The starting design, an antibody Fv, had no reliably modelled position on its target, a putative Se/S carrier protein-like domain-containing protein from Eubacteriales. All structures and binding outcomes here came from computation, not measurement.

Target: MEYYYAGVEIRSHAFILERRLKDEGIKCEITYMPRELMTDLCNLGVRFQHENLRKAIDIIRHLGLPGCKLYKEVVTPDRLYYYDIHV

Starting design: VH: QVQLVQSGAEVKKPGSSVKVSCKASGGYISYSLISWVRQAPGQGLEWMGWIMPAYGTTNYAQKFQGRVIITADESSNTAYMELNSLKSEDTAVYYCAKNSPVRVGSVIILDFSILQIWGQGTMVTVSS VL: DIVLTQTPLSLPVSLGDQASISCRSSQSVVDSDGNIYLHWYLQKPGQSPKLLIYKASNRESGVPDRFSGSGSGTDFTLKISRVEAEDLGVYFCSQYNDDERYTFGAGTKLELK

Structure prediction before any mutation:
């Protein structure tokens, strides 16, 4: 199972992004960010699944929220991976 | 520096419960794997279970299934272990421990197999 | 569950001796990609366990080079080339490969003769 996390610098921007994604029919939720090594980001972000990735990228680019970063999460039995996705 | 600070020693009667806290500083628990490990006097290490707070998922050692409840509060950056129906055999030092993430290029990795950061331990004594 | 068998359970030494500690697993702790899930911890008297060697052979930061780990599959060894007083304590091996569960060896107490 693979999830994507959009991180933001400002807390209110997480809610703006979530709302816009939902308005476009994308299932997503506000979540705590895996931010121990993502120190430039607010502790809240938006999580969504792979099936919505292309549409979500387009929305993120259109909104132009400052410092918005996208990560792909991969979970295995023994590890968590977070891959930077350039937006 | 990531640190785990545990609650103080407790003395309990058989049949009662204990809840030990483990507060992190210098790092976040949300996407960590927080394990609880105990050590009876003069004995070895015994893993009890873990929690991944961001997902709310837990895994318990079979021996403790039904008696242990591991929880976390992300807003206070604190994990908890509650052990119910205490017996004298539960007298032990209880440790929390977590992994630490590393960045390798554009990838952040959390290796669940490595317990890199340990709390100071909490002595729980069960006696009548 | 994977059983880790440590030998010896007690290892009396003199300072300056070479010491060798074995950990044998009931199943391989190396996955199909070659990842090794066998680690070593040292617990000094009155202290919490501390990570010493990870993935069989890698020293944790701050661990002196007199410590070395080796092994593969089911048989693993921790060696200390010249035992110092600060090395005394209990050594545990651990694994976390199977069923997402930790197991520990029973420990090897390194102590003065």
């Amino acid at each position: 199972m693979e999830y994507y996390y959009a991180g933001v610098e400002i807390r209110s921007h997480a809610f703006i992004l979530e709302r816009r994604l939902k308005d476009e029919g994308i299932k997503c939720e506000i979540t705590y960010m895996p931010r121990e090594l993502m120190t430039d980001l607010c502790n809240l972000g938006v999580r969504f699944q792979h099936e919505n990735l292309r549409k979500a990228i387009d929305i993120i680019r259109h909104l132009g929220l400052p410092g918005c970063k996208l990560y792909k999460e991969v979970v295995t039995p023994d590890r968590l991976y977070y891959y930077d996705i350039h937006v | 520096q990531v640190q785990l600070v545990q609650s103080g020693a407790e003395v309990k009667k058989p049949g009662s419960s204990v809840k030990v806290s483990c507060k992190a500083s210098g790092g976040y628990i949300s996407y960590s794997l927080i394990s609880w490990v105990r050590q009876a006097p003069g004995q070895g290490l015994e893993w009890m279970g873990w929690i991944m707070p961001a997902y709310g998922t837990t895994n318990y050692a079979q021996k403790f299934q039904g008696r242990v409840i591991i929880t976390a509060d992300e807003s206070s950056n604190t994990a908890y272990m509650e052990l119910n129906s205490l017996k004298s055999e539960d007298t032990a030092v209880y440790y929390c421990a977590k992994n630490s993430p590393v960045r390798v290029g554009s990838v952040i990795i959390l290796d669940f197999s490595i317990l890199q950061i340990w709390g100071q331990g909490t002595m729980v004594t069960v006696s009548s | 569950d994977i059983v880790l068998t440590q030998t010896p359970l007690s290892l009396p030494v003199s300072l300056g001796d070479q010491a060798s500690i074995s950990c044998r697993s009931s199943q391989s702790v190396v996955d199909s990609d070659g990842n090794i899930y066998l680690h070593w911890y040292l617990q000094k008297p009155g202290q919490s366990p501390k990570l010493l060697i990870y993935k069989a052979s890698n020293r944790e930061s701050g661990v002196p080079d007199r410590f070395s780990g080796s092994g593969s599959g089911t048989d693993f060894t921790l060696k200390i080339s010249r035992v110092e007083a600060e090395d005394l304590g209990v050594y545990f091996c651990s694994q976390y490969n199977d069923d997402e569960r930790y197991t520990f060896g029973a420990g090897t107490k390194l102590e003065l003769k």

Binder residues carry a VH or VL label and are numbered sequentially along each chain; unlabelled residues are the target's.

As for the first step, VH S106I+D111P, the binder was predicted to bind worse. Both substitutions removed polar side chains from CDR-H3, but with no dependable pose before or after, contacts could not explain the result.

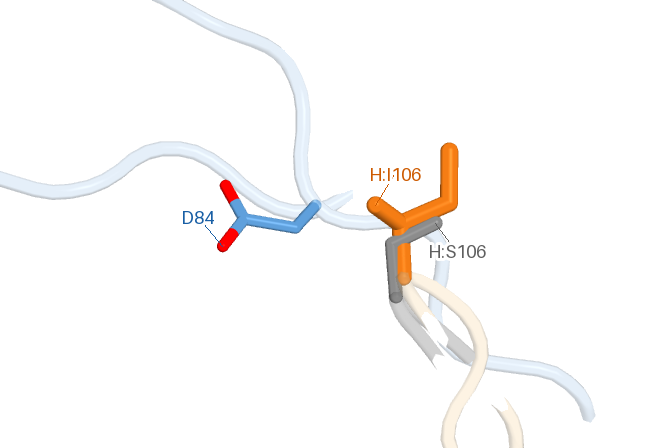
VH S106I near target Asp84, with the old side chain gray, the new one orange and target residues blue. These views use one predicted model apiece and draw its polar contacts as dashes; a bond that most other predictions lack is treated as absent in the text.

Computed against the running best, VH L33R was positive for binding and was kept. A defined pose emerged, with this CDR-H1 arginine hydrogen-bonded to the backbone of Pro77, something a leucine side chain cannot do.

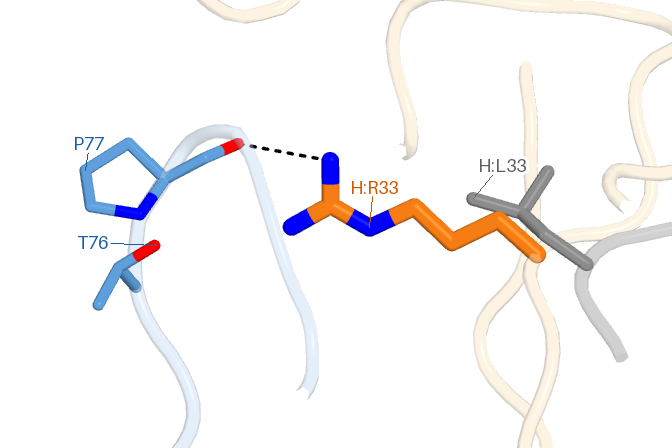
VH L33R with target Thr76 and Pro77.

Binding-wise, the VH Y31R variant was predicted to be greatly improved, and it was carried forward. The CDR-H1 tyrosine had lain against Tyr5, Tyr82 and residues 32–34, hydrogen-bonding to Thr31 and the Tyr32 backbone. Arginine instead formed a salt bridge with Glu73, hydrogen-bonded to Tyr5 and Tyr82, and rested on Pro34, Glu36 and Leu80. Its long, charged side chain apparently suited this acidic and aromatic patch, although VH Lys98 lost a salt bridge to Glu36.

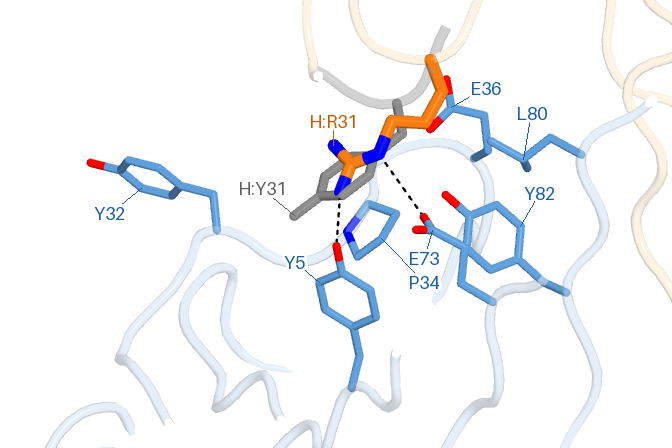
VH Y31R with target Tyr5, Glu36, Glu73 and Tyr82.

With VH R103S+F112E, the binder ended up far worse in predicted binding, with no trustworthy pose. In CDR-H3, VH Arg103 had only grazed Leu37, whereas VH Phe112 had covered Asp78, Arg79 and Leu80. Putting a carboxylate beside Asp78 in place of that ring was a plausible cause, though neither substitution was tested alone.

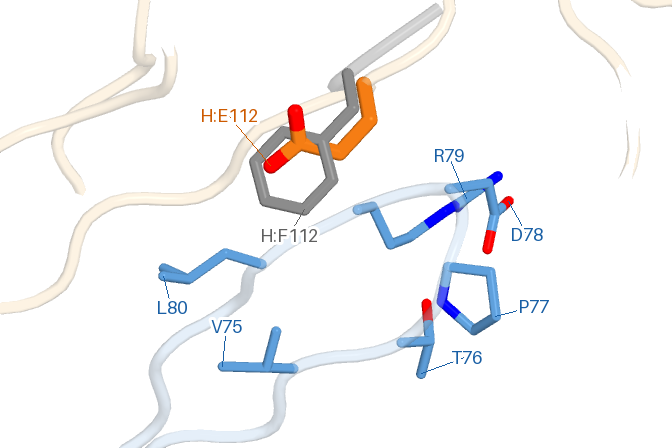
VH F112E, overlaid on the earlier pose, with target residues Val75 to Leu80.

The computed comparison for VH S106G+L110I came out positive, and both CDR-H3 substitutions stayed. VH residue 106 still brushed Tyr82 to Asp84, and VH residue 110 kept its packing and backbone hydrogen bond with Leu80, so the contacts left the gain unexplained.

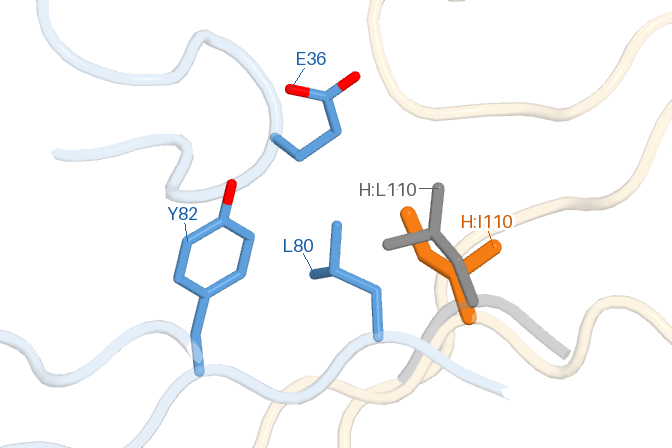
VH L110I with target Glu36, Leu80 and Tyr82.

Predicted binding of the VH Y28L+V107I plus VL K55Y variant was impaired. VH Leu28 added Tyr32 and Asn43 to its Arg35 contact, and VL Tyr55 replaced a like-charge approach to Arg79 with a hydrogen bond. However, VH Ile107 lost Tyr81, VH Arg31 shifted off Glu36 and Leu80, and VH Arg33 released Pro77. These losses may have outweighed the gains.

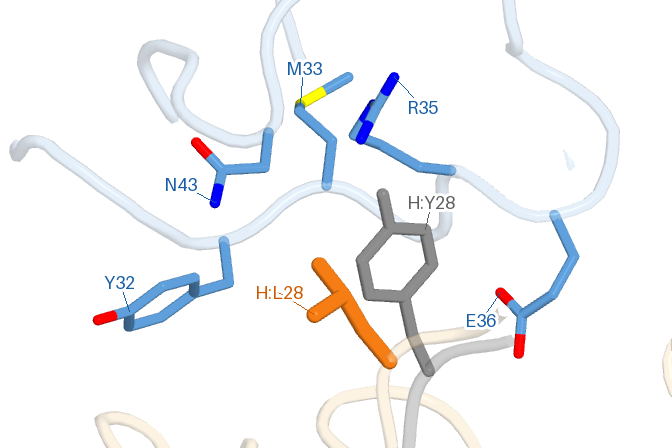
VH Y28L, with the old binder overlaid on the new pose, near target Tyr32, Arg35 and Asn43.

As for VL Y96K, in CDR-L3, the binder was expected to bind worse. Lysine gained a salt bridge with Asp78 but gave up tyrosine's hydrogen bond to the Pro77 backbone. Elsewhere, CDR-H3 engaged Asp84 while VH Tyr55 lost Met1, Glu73 and Val75. New charge pairs did not guarantee a net gain.

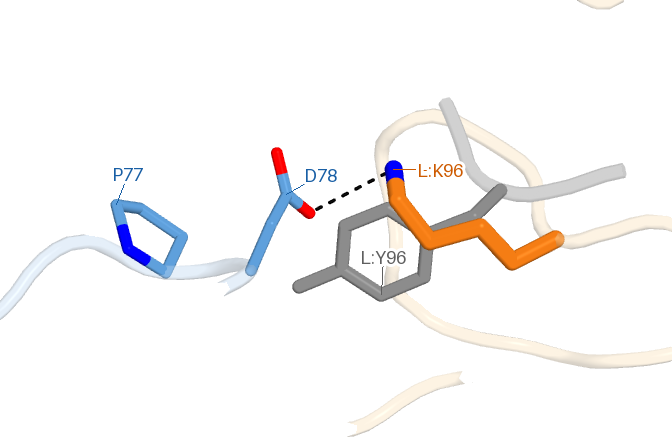
VL Y96K with target Pro77 and Asp78.

Computed against the running best, VH I108L+F112W plus VL Y96K was positive for binding, and all three were adopted. VH Leu108 added Glu36 to its packing on Leu37 and Tyr82, and the larger ring of VH Trp112 extended to Pro77. Both kept their backbone hydrogen bonds. Since VL Y96K alone had been unfavorable, the benefit probably depended on one or both VH substitutions.

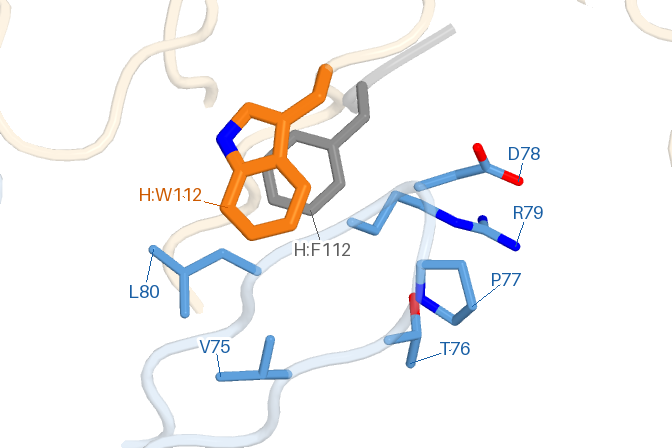
VH F112W with target residues Val75 to Leu80.

In predicted binding, the VH Y28F+R103Y variant was severely impaired, and its pose became uncertain. VH Tyr28 had rested on Arg35, and VH Arg103 had by then paired with Asp84. Tyrosine could not sustain that salt bridge, though the hydroxyl removed from VH residue 28 may also have mattered.

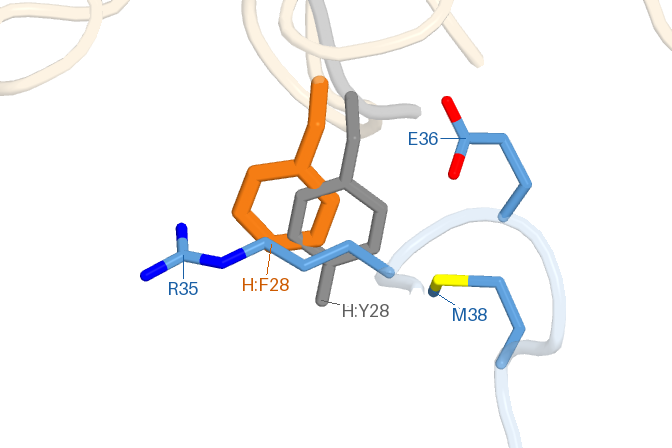
VH Y28F with target Arg35, Glu36 and Met38.

With VL N35D, the modelled binder bound about as well as before, and the running best stood. A faint CDR-L1 contact with Arg79 became a salt bridge, perhaps offset by the loss of VH Arg33's bond to Pro77.

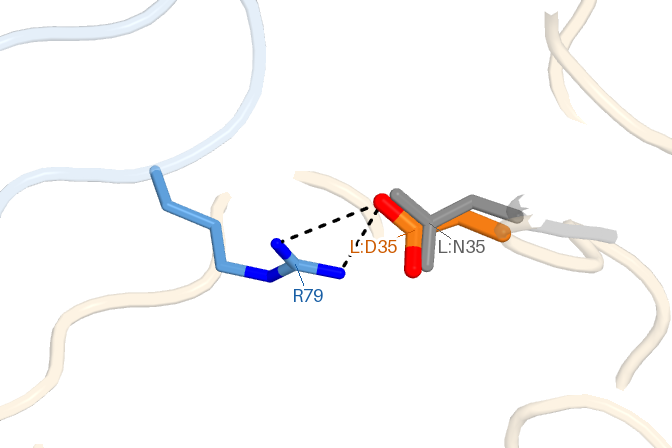
VL N35D with target Arg79.

The computed outcome of VH G106Q+S113R was strongly negative, leaving no credible pose. VH Gly106 had bonded backbone to backbone with Asp84, and VH Ser113 had scarcely reached Asp78. Either larger side chain might have disturbed the fit of CDR-H3.

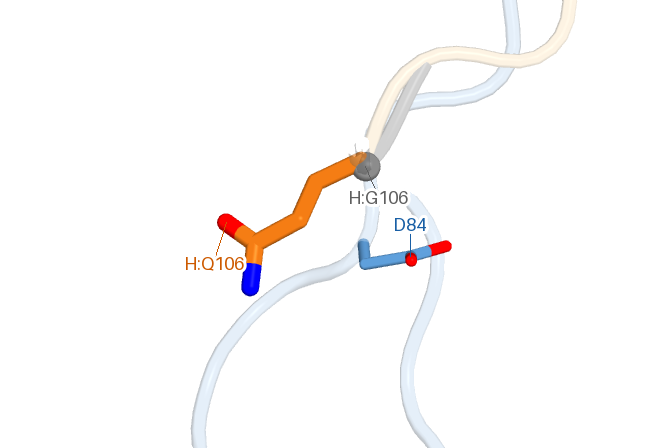
VH G106Q with target Asp84.

Binding-wise, the VH I110L reversion was predicted to be greatly impaired. Leucine kept the Glu36 and Leu80 contacts and even added Tyr82, so lost contacts were not the explanation. Isoleucine, branched at its beta carbon, may have better supported an extended backbone alongside the target's strand.

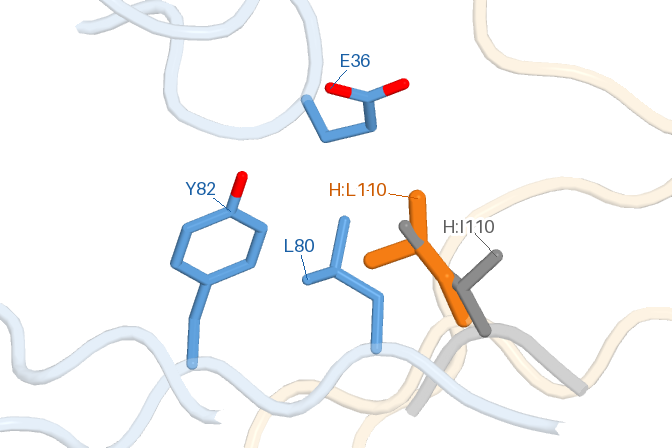
VH I110L with target Glu36, Leu80 and Tyr82.

As for VH R33T, the binder ended up far worse in the prediction and had no settled pose. Threonine can donate a hydrogen bond, but was probably too short to reach the Pro77 backbone as arginine had.

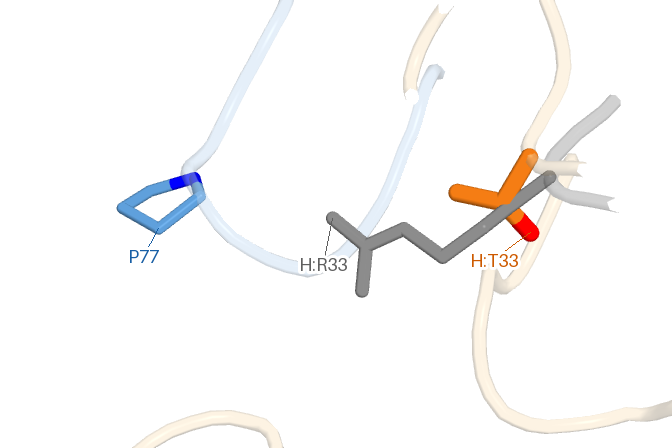
VH R33T with target Pro77.

Computed against the running best, VH M52I plus VL D33R was positive for binding, and both were retained. Neither position, in CDR-H2 and CDR-L1 respectively, touched the target steadily, suggesting an indirect effect. VL Asp31 and VL Glu100 no longer pressed their charges near Asp78, although VH Asp111 now did and VL Lys96 lost its salt bridge. Electrostatic relief around Asp78 was one possible reason.

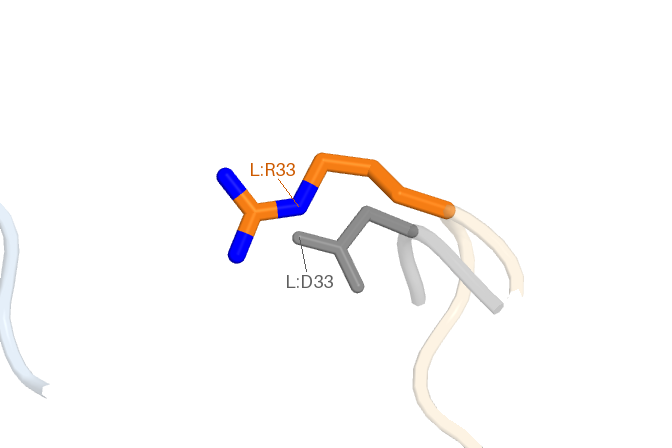
VL D33R, with no target residue close enough to draw.

Predicted binding of the VH R33M variant was sharply impaired, with no reliable pose. Methionine offered length but no donor for the Pro77 backbone. Together with leucine and threonine, it suggested that this position needed both reach and a polar, possibly charged, tip.

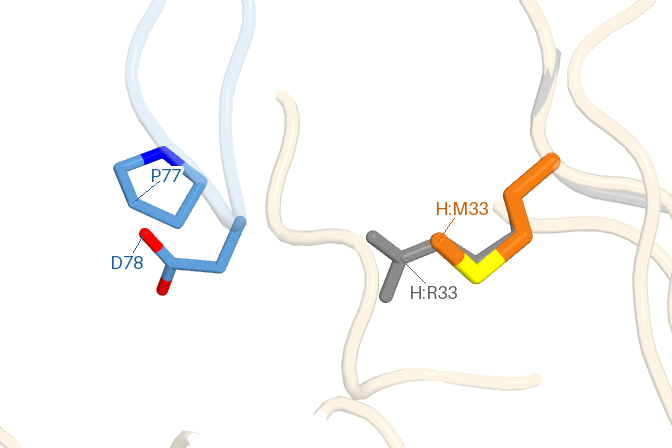
VH R33M, overlaid on the earlier pose, with target Pro77 and Asp78.

With VH I29F+S30Y+L108F, the binder was modelled as binding far worse. The two new CDR-H1 rings gained no contacts, and VH Phe108 lost leucine's packing on Glu36 and Tyr82. VH Arg31 also left Glu36, and VH Arg33 left Pro77, as though the added bulk had displaced the loops.

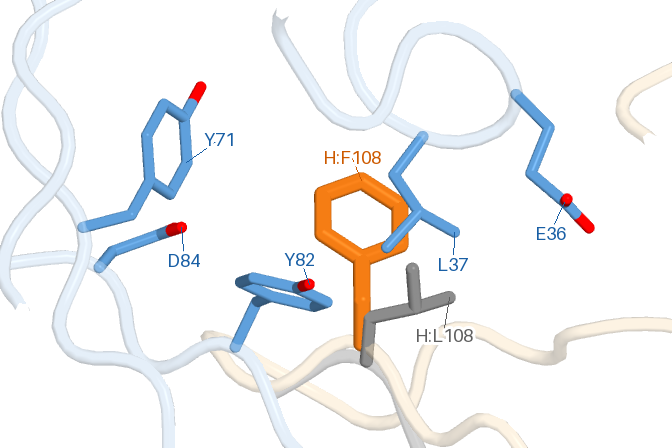
VH L108F with target Glu36, Leu37 and Tyr82.

The computed outcome of VH Y55H+S113Y was strongly negative. VH His55, in CDR-H2, lost tyrosine's light contacts. VH Tyr113 lay on Asp78 and hydrogen-bonded to the Pro77 backbone, while VH Arg33 lost that bond and VH Trp112 lost Val75 and Pro77. The new tyrosine may have competed with established contacts.

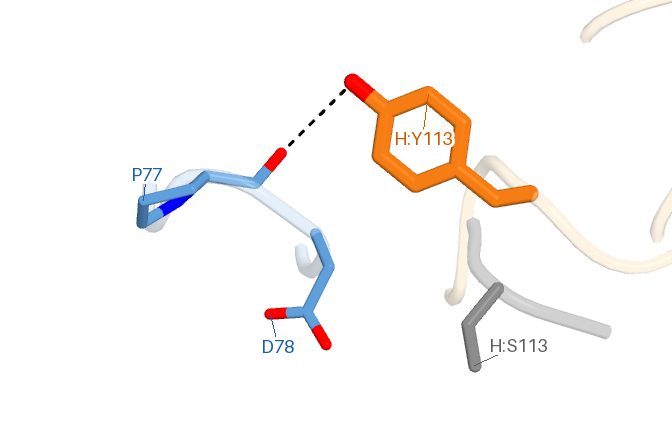
VH S113Y with target Pro77 and Asp78.

The best design overall carried VH Y31R+L33R+M52I+S106G+I108L+L110I+F112W and VL D33R+Y96K. It had a confidently modelled interface and far better predicted binding than the start.

Final design: VH: QVQLVQSGAEVKKPGSSVKVSCKASGGYISRSRISWVRQAPGQGLEWMGWIIPAYGTTNYAQKFQGRVIITADESSNTAYMELNSLKSEDTAVYYCAKNSPVRVGGVLIIDWSILQIWGQGTMVTVSS VL: DIVLTQTPLSLPVSLGDQASISCRSSQSVVDSRGNIYLHWYLQKPGQSPKLLIYKASNRESGVPDRFSGSGSGTDFTLKISRVEAEDLGVYFCSQKNDDERYTFGAGTKLELK

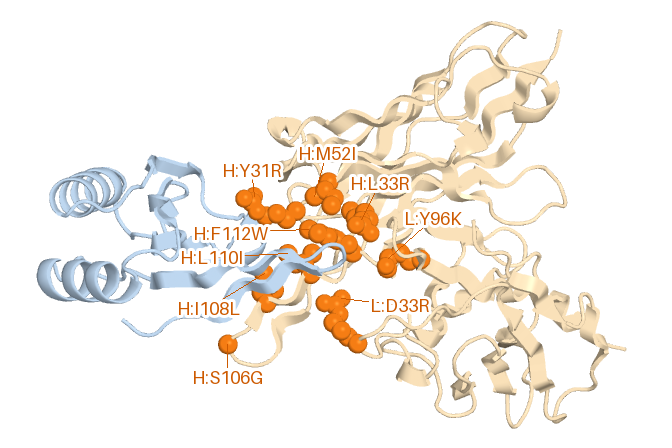
The final complex, with the target pale blue, the binder pale orange and side chains changed from the start as orange spheres.

The predictions favored a CDR-H3 running alongside the target's Asp78–Asp84 stretch, with VH residues 106, 108, 110 and 112 making backbone hydrogen bonds to Asp84, Tyr82, Leu80 and Asp78 respectively. The best combination placed glycine, leucine, isoleucine and tryptophan at those VH positions, with the isoleucine supported by a test of its own. Salt bridges from VH Arg103 to Asp84 and VH Asp111 to Arg79 flanked this run. In CDR-H1, the models preferred arginine at both VH 31, against Tyr5, Glu36 and Tyr82, and VH 33, reaching the Pro77 backbone.

The predictions argued against replacing VH Arg33 or VH Ile110. More tentatively, because those substitutions came in groups, they disfavored acid at VH 112, loss of VH Arg103, and extra bulk at VH 29, 30, 106, 108 or 113. Salt bridges added from VL brought no predicted gain on their own when existing contacts were lost alongside them.